Target, a histidine kinase from Actinomyces graevenitzii (possibly a single domain): MSEKAVDSIDLGSWARFTPSLVSFLSNDVDAGARLVFYVGQPLLEPDTQLTAPGLANKLLRRKAKISSDKPGIAVLVDQTQGALSYTALAPRVDGLEQLLLGPAHVMQLALLGWDAQPNALTFKTTDAAKLAEIITRSLLEVFKVSHPADLGLDLA

Starting design, a 77-residue minibinder: MRYEREIRRWLEREFGEGFFEELLLFLHFEGYEGWSLRELQRILSRFSRDMKRQFRREIREELRELRRSGELRRFRR

Predicted starting complex, target first:
């Protein structure tokens, strides 16, 4: 029996990911838990970002600092009348108020069932299987994560 | 044909005049040409008034950038 925390979510394939996420959400989380799926690599240490032109990069060095605000999906677990309820959230803006999810992403997520708002998309359910399915499809089809091992996971 | 006219009128009521053409051009450029108009109406109807305004603004901005870069000229024939 491996650790019950986020390590119980199987990253070996998308086919294994979804059932393991259903089990994790159903059996291994408590009210107050926050699970985060990171869909990109975190930014490198400040001054290692080399995507800007030379002069612009010098002017923007402070903007290249490490960020944990990479685009992703967060799941917040709450309890209502003794049963768990889940809220998935996909932010549309980062901590620097830059847009993370454009209108194409919004359309794709809304087609999957997300509710769109200006600053985030949300999906609320008490059904762990529905949540795991929409998370899987969102990560694969919208965020284009080809393999679940490329995800970052954080449980708080 | 009859669904298209109905959805067009709805889109113009909810998002403003000309939005139907803007949305179709945007979806075509994004490479999605098989979207069901009913399905689009279903998801867009769930947008709040603020989200509808933001969404149209974002589409118009993206189309403006495509025009500036010259990519929209391929679709005006």

The site comprises a target helix bearing Pro103, Ala104, Val106, Met107, Gln108, Ala110 and Leu111, a strand from Asp115 to Gln117, and loop residues including Arg92, Gly113 and Pro118. Residues numbered above 77 are the target's; lower numbers are the binder's unless marked otherwise.

All structures and binding outcomes here are predicted, not measured. Each mutant is made from and compared with the template, the best design so far, which stays the same unless a replacement is stated.

## Mutant 1

The mutations are Phe26 to Tyr, Ile43 to Val and Met51 to Phe. Phe26 (helix 2) rests on Pro103 and Ala104, Ile43 (helix 3) on Met107, Ala110 and Leu111, and Met51 (helix 4) on Val106 and Ala116 through Pro118.

Predicted affinity rises, and this becomes the template. All three keep their partners, while Tyr26 adds a hydrogen bond to the Ala104 backbone and Phe51 reaches Arg92. Arg46 also engages Gly113. Added polar bonding and broader packing may both help, but their shares cannot be separated.

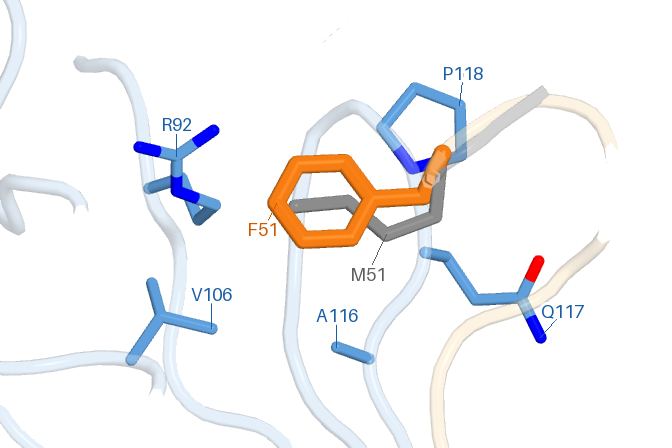
Met51 to Phe, old binder overlaid on the new pose, with the old side chain gray, the new orange, and target Arg92, Val106 and Ala116 through Pro118 blue. These views use one predicted model apiece and draw its polar contacts as dashes; a bond that most other predictions lack is treated as absent in the text.

## Mutant 2

Here we have Arg46 to Asn, Glu61 to Trp and Glu62 to Tyr. Arg46 (helix 3) forms a salt bridge with Asp115 and hydrogen bonds to Gly113 and Ala116; neither helix 4 glutamate steadily touches the template's target.

The calculation strongly disfavors this mutant. The binder shifts, Asn46 only grazes Ala116, and Ser48 loses its hydrogen bonds. Short, neutral asparagine probably cannot hold the strand as arginine does.

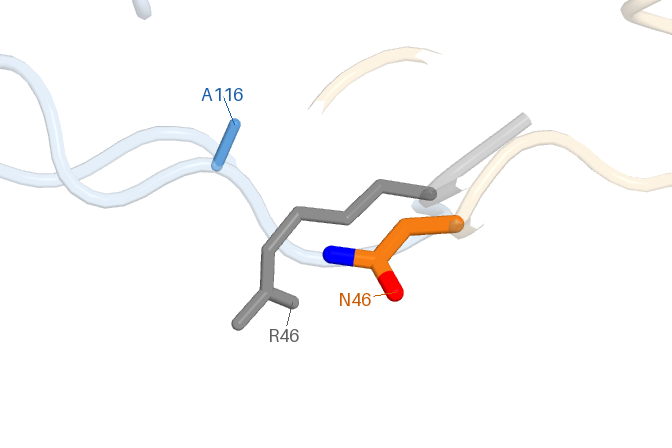
Arg46 to Asn near Ala116, old binder overlaid on the new pose.

## Mutant 3

This mutant combines Phe47 to Ser, Gln54 to Asn and Glu58 to Lys. Phe47, in a loop, covers Val106 and Ala116. On helix 4, Gln54 hydrogen bonds to the Pro118 backbone and Glu58 pairs with Arg92.

Predicted affinity falls steeply, and no reliable pose emerges. Lost hydrophobic cover, a shorter amide and a positive charge facing Arg92 could each contribute.

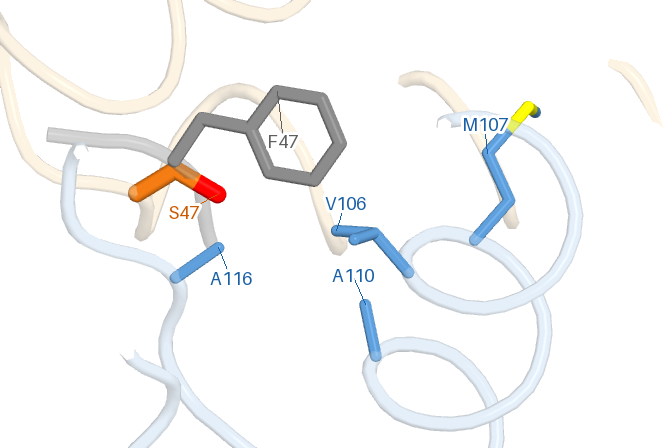
Phe47 to Ser, overlaid on the template's pose near Val106 and Ala116.

## Mutant 4

Next come Glu39 to Trp, Ser48 to Gln and Glu58 to Gln. Glu39 (helix 3) lies against Leu111, and Glu58 pairs with Arg92. Ser48, in the loop, bonds backbone to backbone with Ala116 and also hydrogen bonds to Gln117.

The set is predicted to be very damaging. Trp39 reaches Met107 and Leu111, but Trp35 loses both. Gln48 scarcely meets the strand, and Gln58 trades the salt bridge for a hydrogen bond and contact with Leu99. Both polar anchors appear weakened.

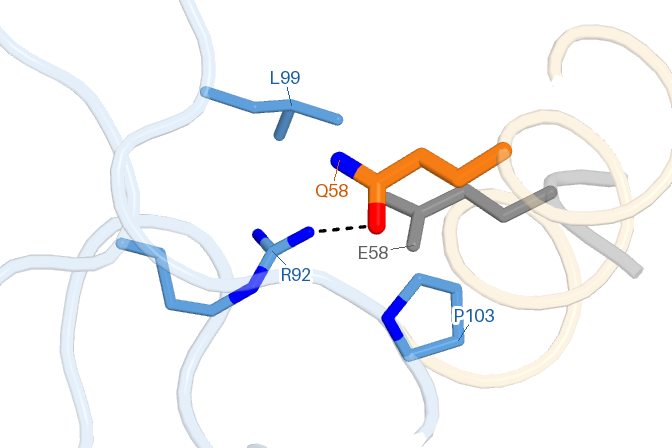
Glu58 to Gln, with Arg92, Leu99 and Pro103.

## Mutant 5

The changes are Phe47 to Leu, Gln54 to Met and Glu65 to Arg. Phe47 covers Val106 and Ala116, Gln54 bonds to Pro118, and Glu65 (helix 4) has no steady partner.

Together they are predicted to diminish binding greatly. Leu47 hardly reaches its partners, and Met54 touches Pro118 without the hydrogen bond. Either loss may matter.

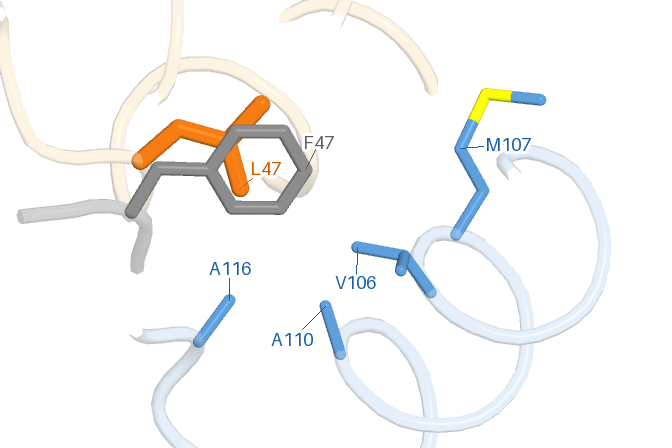
Phe47 to Leu, with Val106, Met107, Ala110 and Ala116.

## Mutant 6

Now consider Trp35 to Met, Phe47 to Met and Phe51 to Tyr. Trp35, in a loop, covers Met107 and Leu111, Phe47 covers Val106 and Ala116, and Phe51 spans Arg92, Val106 and the strand.

The combination is predicted to be tolerated, with no real gain, so the template stays. Tyr51 keeps its partners, Met35 retains only Leu111, and Met47 makes faint contact. The binder shifts, bringing Asp50 onto Pro118 and Glu58 and Glu62 onto Pro103, which may compensate. Thinner packing at 47 is thus not always costly.

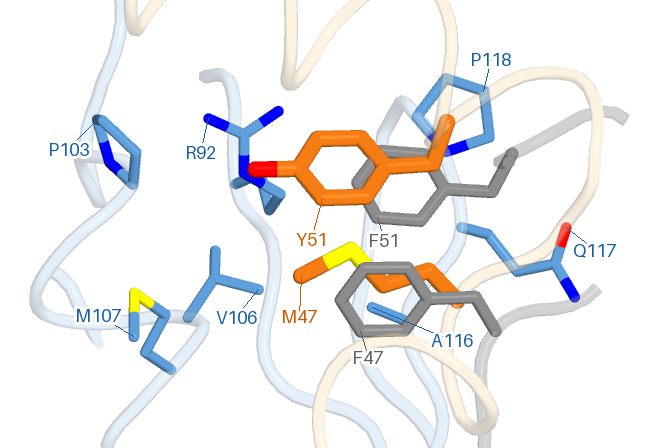
Phe51 to Tyr and Phe47 to Met, with Arg92, Val106 and Ala116 through Pro118.

## Mutant 7

Trp35 to Met and Phe51 to Tyr return, with Ser48 to Arg. Trp35 and Phe51 pack against the target helix, while Ser48 bonds to Ala116 and Gln117.

This version is heavily disfavored by the calculation and has no dependable pose. Since mutant 6 accommodates the other two mutations, suspicion falls on Arg48, although position 47 also differs.

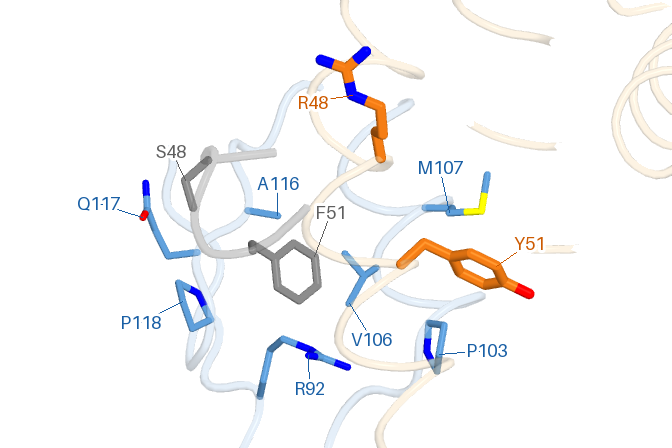
Phe51 to Tyr and Ser48 to Arg, overlaid on the template's pose near Val106, Ala116 and Gln117.

## Mutant 8

This one carries Glu39 to Tyr, Phe47 to Tyr and Glu65 to Gln. Glu39 touches Leu111, Phe47 touches Val106 and Ala116, and Glu65 makes no steady contact.

Predicted affinity falls sharply. The placement is too uncertain to read contacts, but a hydroxyl at 47 may suit its nonpolar surroundings poorly, or a ring at 39 may crowd Trp35.

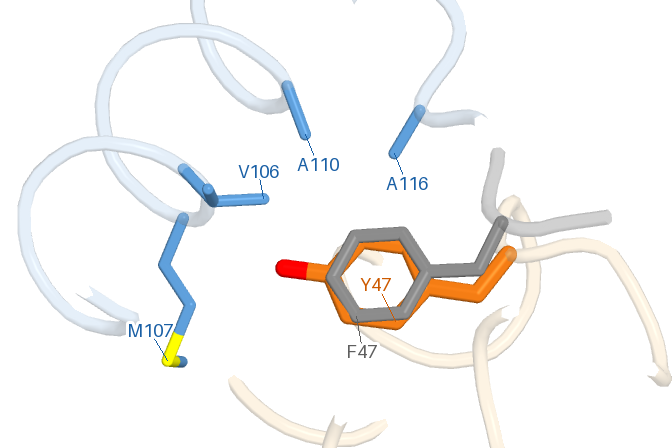
Phe47 to Tyr, with Val106, Met107, Ala110 and Ala116.

## Mutant 9

The mutations are Leu27 to Val, Ser48 to Gln and Glu61 to Leu. Leu27 (helix 2) leans on Met107, Ser48 holds the strand, and Glu61 has no steady partner.

A large loss of binding is predicted, with no trustworthy pose. Replacing Ser48 is again suspect, though valine may also fall short of Met107.

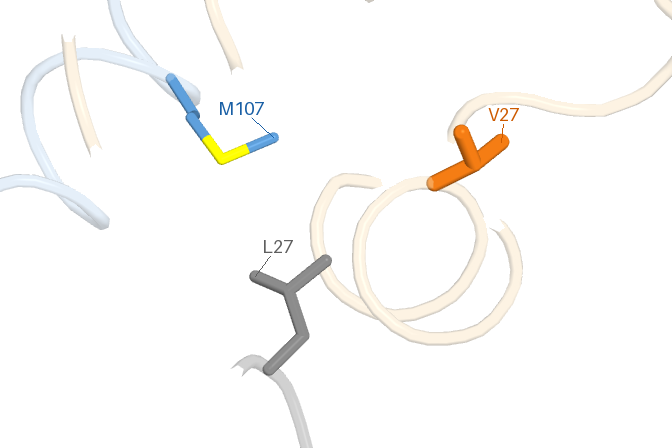
Leu27 to Val, overlaid on the template's pose beside Met107.

## Mutant 10

Here the set is Trp35 to Tyr, Arg42 to Val and Gln54 to Tyr. Trp35 covers Met107 and Leu111, Arg42 (helix 3) brushes Leu111, and Gln54 bonds to Pro118.

The calculation disfavors it by a wide margin. Tyr35 and Leu23 lose Met107, Val42 has no steady contact, and Tyr54 touches Pro118 without bonding. Mutant 6 tolerates similar losses at Met107, so the change at 54 or 42 may matter more.

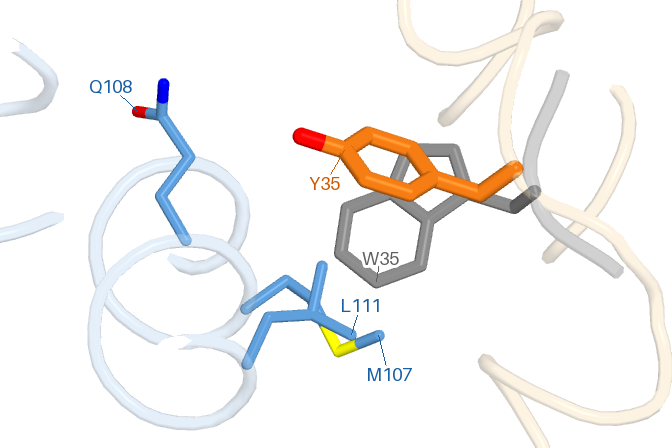
Trp35 to Tyr, with Met107, Gln108 and Leu111.

## Mutant 11

Glu61 to Gln and Glu62 to Asn neutralize two helix 4 residues that lack steady target contacts.

Predicted affinity falls, though less severely. Asn62 just brushes Pro103, while Arg46 gives up Gly113 and the Asp115 salt bridge and bonds to the Ala110 backbone instead. That rearrangement may be the cost, but the contacts do not show why it happens.

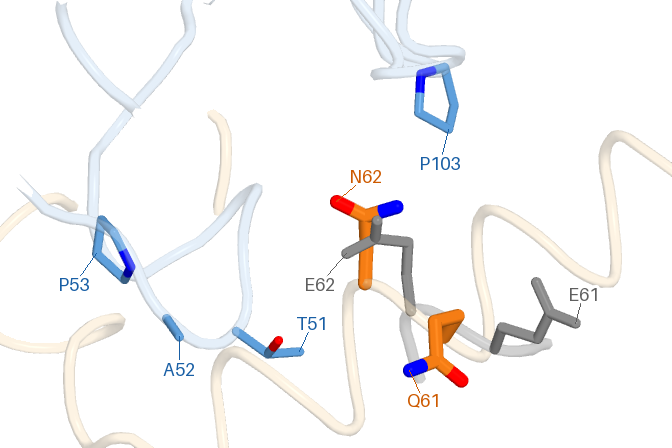
Glu62 to Asn and Glu61 to Gln, with the target's Thr51, Ala52, Pro53 and Pro103.

## Mutant 12

This mutant has Val43 to Thr, Glu58 to Ala and Glu65 to Arg. Val43 sits on Met107, Ala110 and Leu111, Glu58 pairs with Arg92, and Glu65 has no steady partner.

These mutations are predicted to be highly damaging. Thr43 keeps its neighbors, Ala58 touches Pro103, and Arg65 reaches the target's Thr48. Met107 exchanges Leu23 and Leu27 for Leu40 and Leu44. The missing salt bridge and a hydroxyl in a hydrophobic patch are plausible causes.

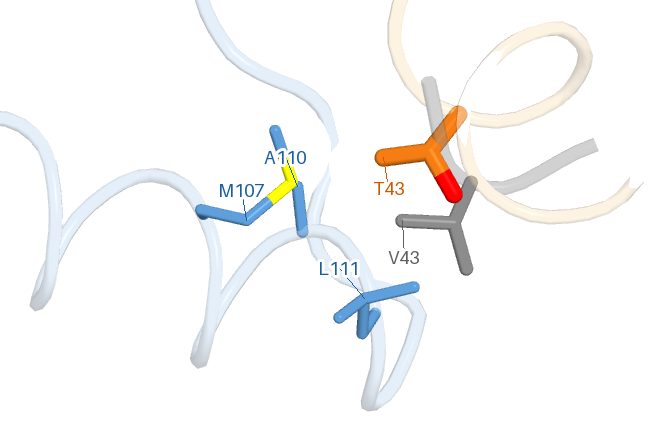
Val43 to Thr, with Met107, Ala110 and Leu111.

## Mutant 13

Val43 to Met accompanies Ser48 to Gln. Val43 sits on Met107, Ala110 and Leu111, and Ser48 bonds to Ala116 and Gln117.

The pair is predicted to diminish binding substantially. The binder moves, Met43 loses Leu111, and Gln48 bonds to Gln117 but no longer to Ala116. Longer side chains may prevent close seating.

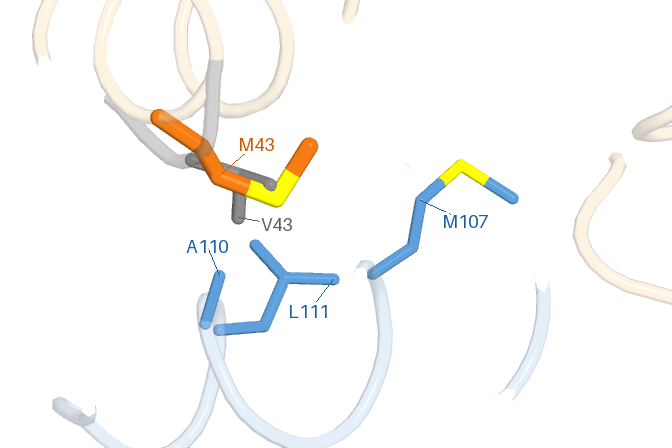
Val43 to Met, with Met107, Ala110 and Leu111.

## Mutant 14

Ser48 to Arg is paired with Phe55 to Met. Ser48 holds the strand, and Phe55 (helix 4) lies across Pro103 and Met107.

Predicted affinity falls a long way, leaving no convincing pose. This echoes mutant 7, which shares Arg48, although losing the ring at 55 could contribute.

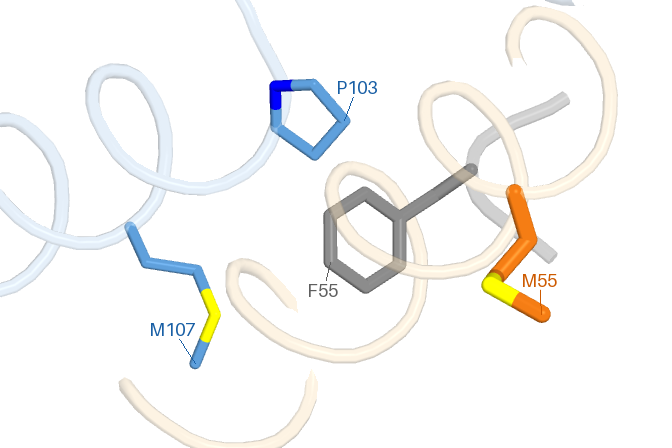
Phe55 to Met, overlaid on the template's pose near Pro103 and Met107.

## Mutant 15

The changes are Arg42 to Leu, Ser48 to Ala and Glu58 to Arg. Arg42 grazes Leu111, Ser48 bonds to the strand, and Glu58 pairs with Arg92.

The calculation strongly disfavors them and cannot place the binder reliably. Alanine is small but lacks serine's hydroxyl, and Arg58 would probably repel Arg92.

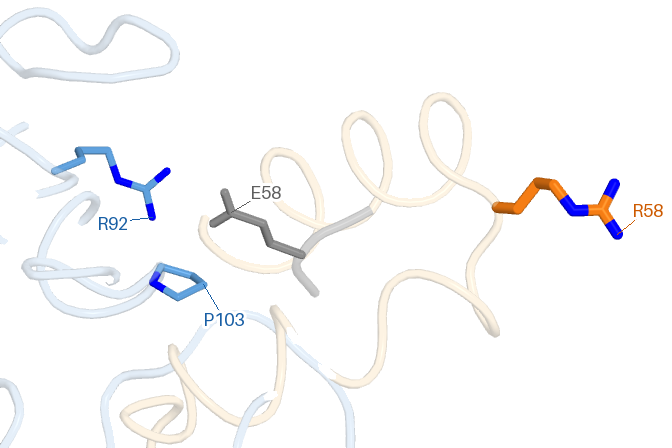
Glu58 to Arg, overlaid on the template's pose near Arg92 and Pro103.

## Mutant 16

Next are Leu27 to Trp and Asp50 to Glu. Leu27 contacts Met107, and Asp50 (helix 4) lightly touches Pro118.

The predicted damage is large. Trp27 still meets Met107, but Glu50 has no steady contact, and the Leu23–Met107, Glu39–Leu111 and Arg46–Gly113 interactions weaken or vanish. The bulky indole may unsettle its neighbors.

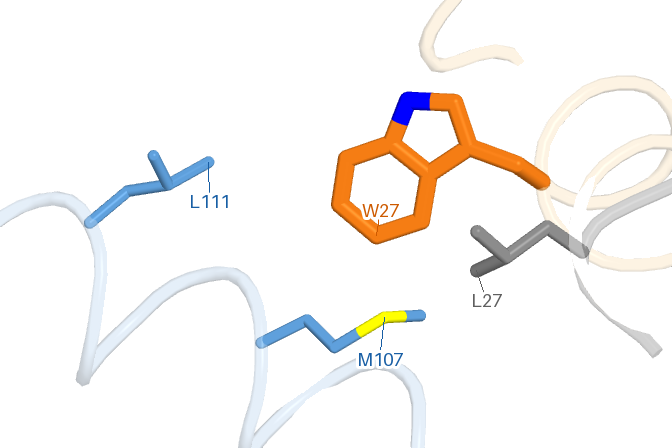
Leu27 to Trp, with Met107 and Leu111.

## Mutant 17

This mutant brings Arg42 to Lys, Ser48 to Ile and Phe51 to Trp. Arg42 skims Leu111, Ser48 bonds to the strand, and Phe51 fits between Arg92, Val106 and that strand.

Binding is predicted to diminish drastically, and the pose is unresolved. Branched isoleucine may disturb the backbone pairing, and tryptophan may overfill the space at 51.

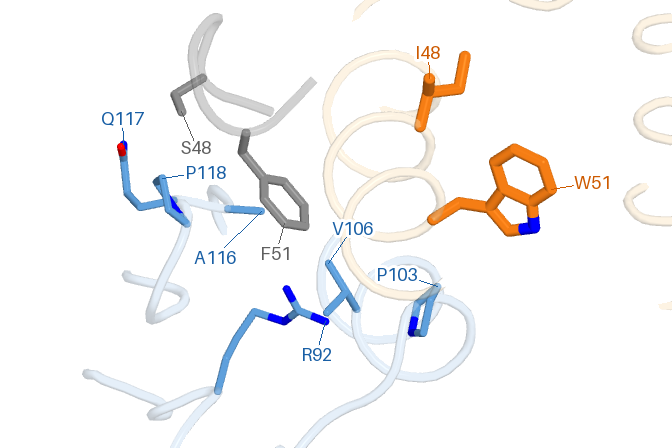
Phe51 to Trp and Ser48 to Ile, overlaid on the template's pose near Arg92, Val106, Ala116 and Gln117.

## Mutant 18

Phe55 to Tyr comes with Glu58 to Ala. Phe55 covers Pro103 and Met107, and Glu58 pairs with Arg92.

Predicted affinity falls markedly. Tyr55 gains Val106 and a hydrogen bond to the Pro103 backbone, but the salt bridge goes, as does the Ser48 bond to Gln117. The new contacts apparently cannot repay those losses.

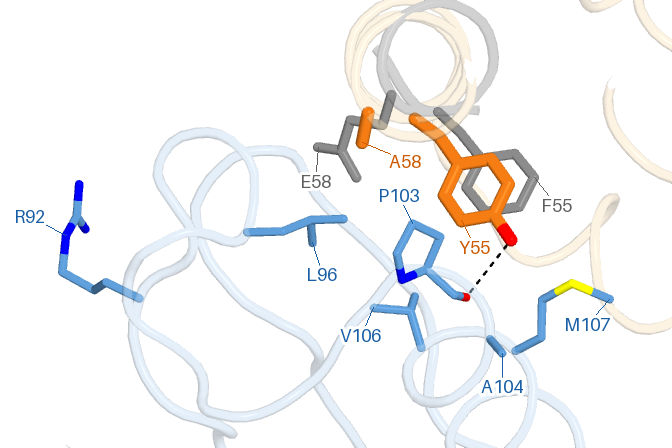
Phe55 to Tyr and Glu58 to Ala, with Arg92, Pro103, Val106 and Met107.

## Mutant 19

The mutations are Leu11 to Val in helix 1 and Lys52 to Arg in helix 4. Neither original residue steadily touches the target.

The pair is predicted to be advantageous and becomes the template. Neither new side chain makes steady contact either; Asp50 settles onto Pro118, and Tyr26 packs less against Ala104. The contacts do not explain the gain, which may arise within the binder's fold.

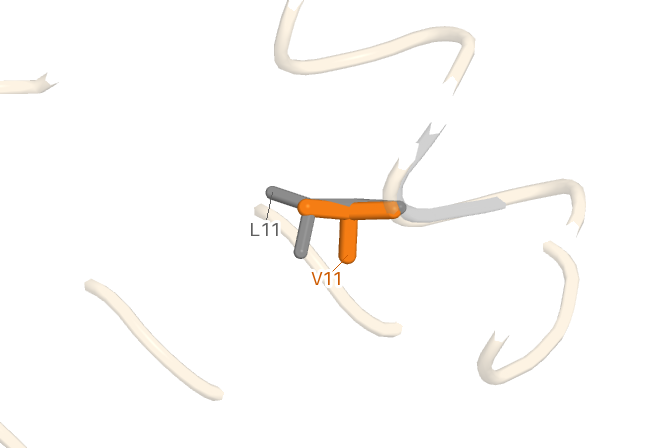
Leu11 to Val, with no target residue near enough to draw.

## What this target wants

Mutant 19 is the best design, carrying Leu11 to Val, Phe26 to Tyr, Ile43 to Val, Met51 to Phe and Lys52 to Arg. Its interface is confidently modelled, and its predicted binding is far better than the starting design's.

Final sequence: MRYEREIRRWVEREFGEGFFEELLLYLHFEGYEGWSLRELQRVLSRFSRDFRRQFRREIREELRELRRSGELRRFRR

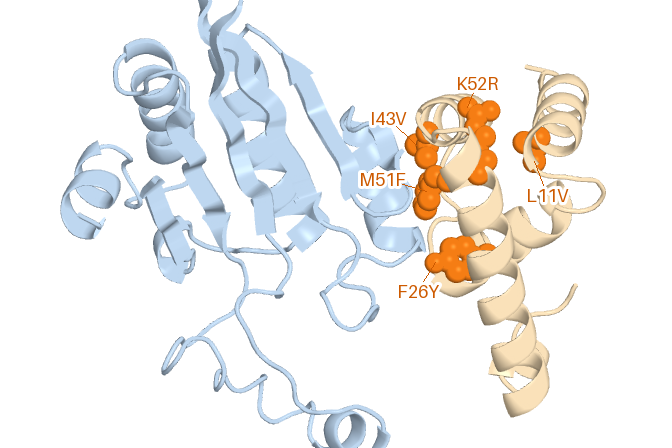
The final complex, target pale blue and binder pale orange, with side chains that differ from the start as orange spheres.

Because every mutant combines mutations, individual preferences remain inferences. The predictions favor hydrophobic cover along the target helix: Tyr26 and Phe55 over Pro103, with the tyrosine bonding to Ala104, and Leu27, Trp35 and a compact Val43 around Met107 and Leu111. Phe47 and Phe51 bridge Val106 and the strand. Methionines at 35 and 47 with tyrosine at 51 are tolerated as a set.

They also favor polar anchors around that patch: Arg46 reaching Asp115 and Gly113, Ser48 bonding to Ala116 and Gln117, Gln54 beside Pro118, and an acidic Glu58 facing Arg92. Every mutant replacing one of these is strongly disfavored, with the most repeated evidence at 48 and 58. The predictions argue against replacing that small serine, neutralizing or reversing the charge at 58, and adding bulky rings at 27 or 39, even where the new side chain finds a contact of its own.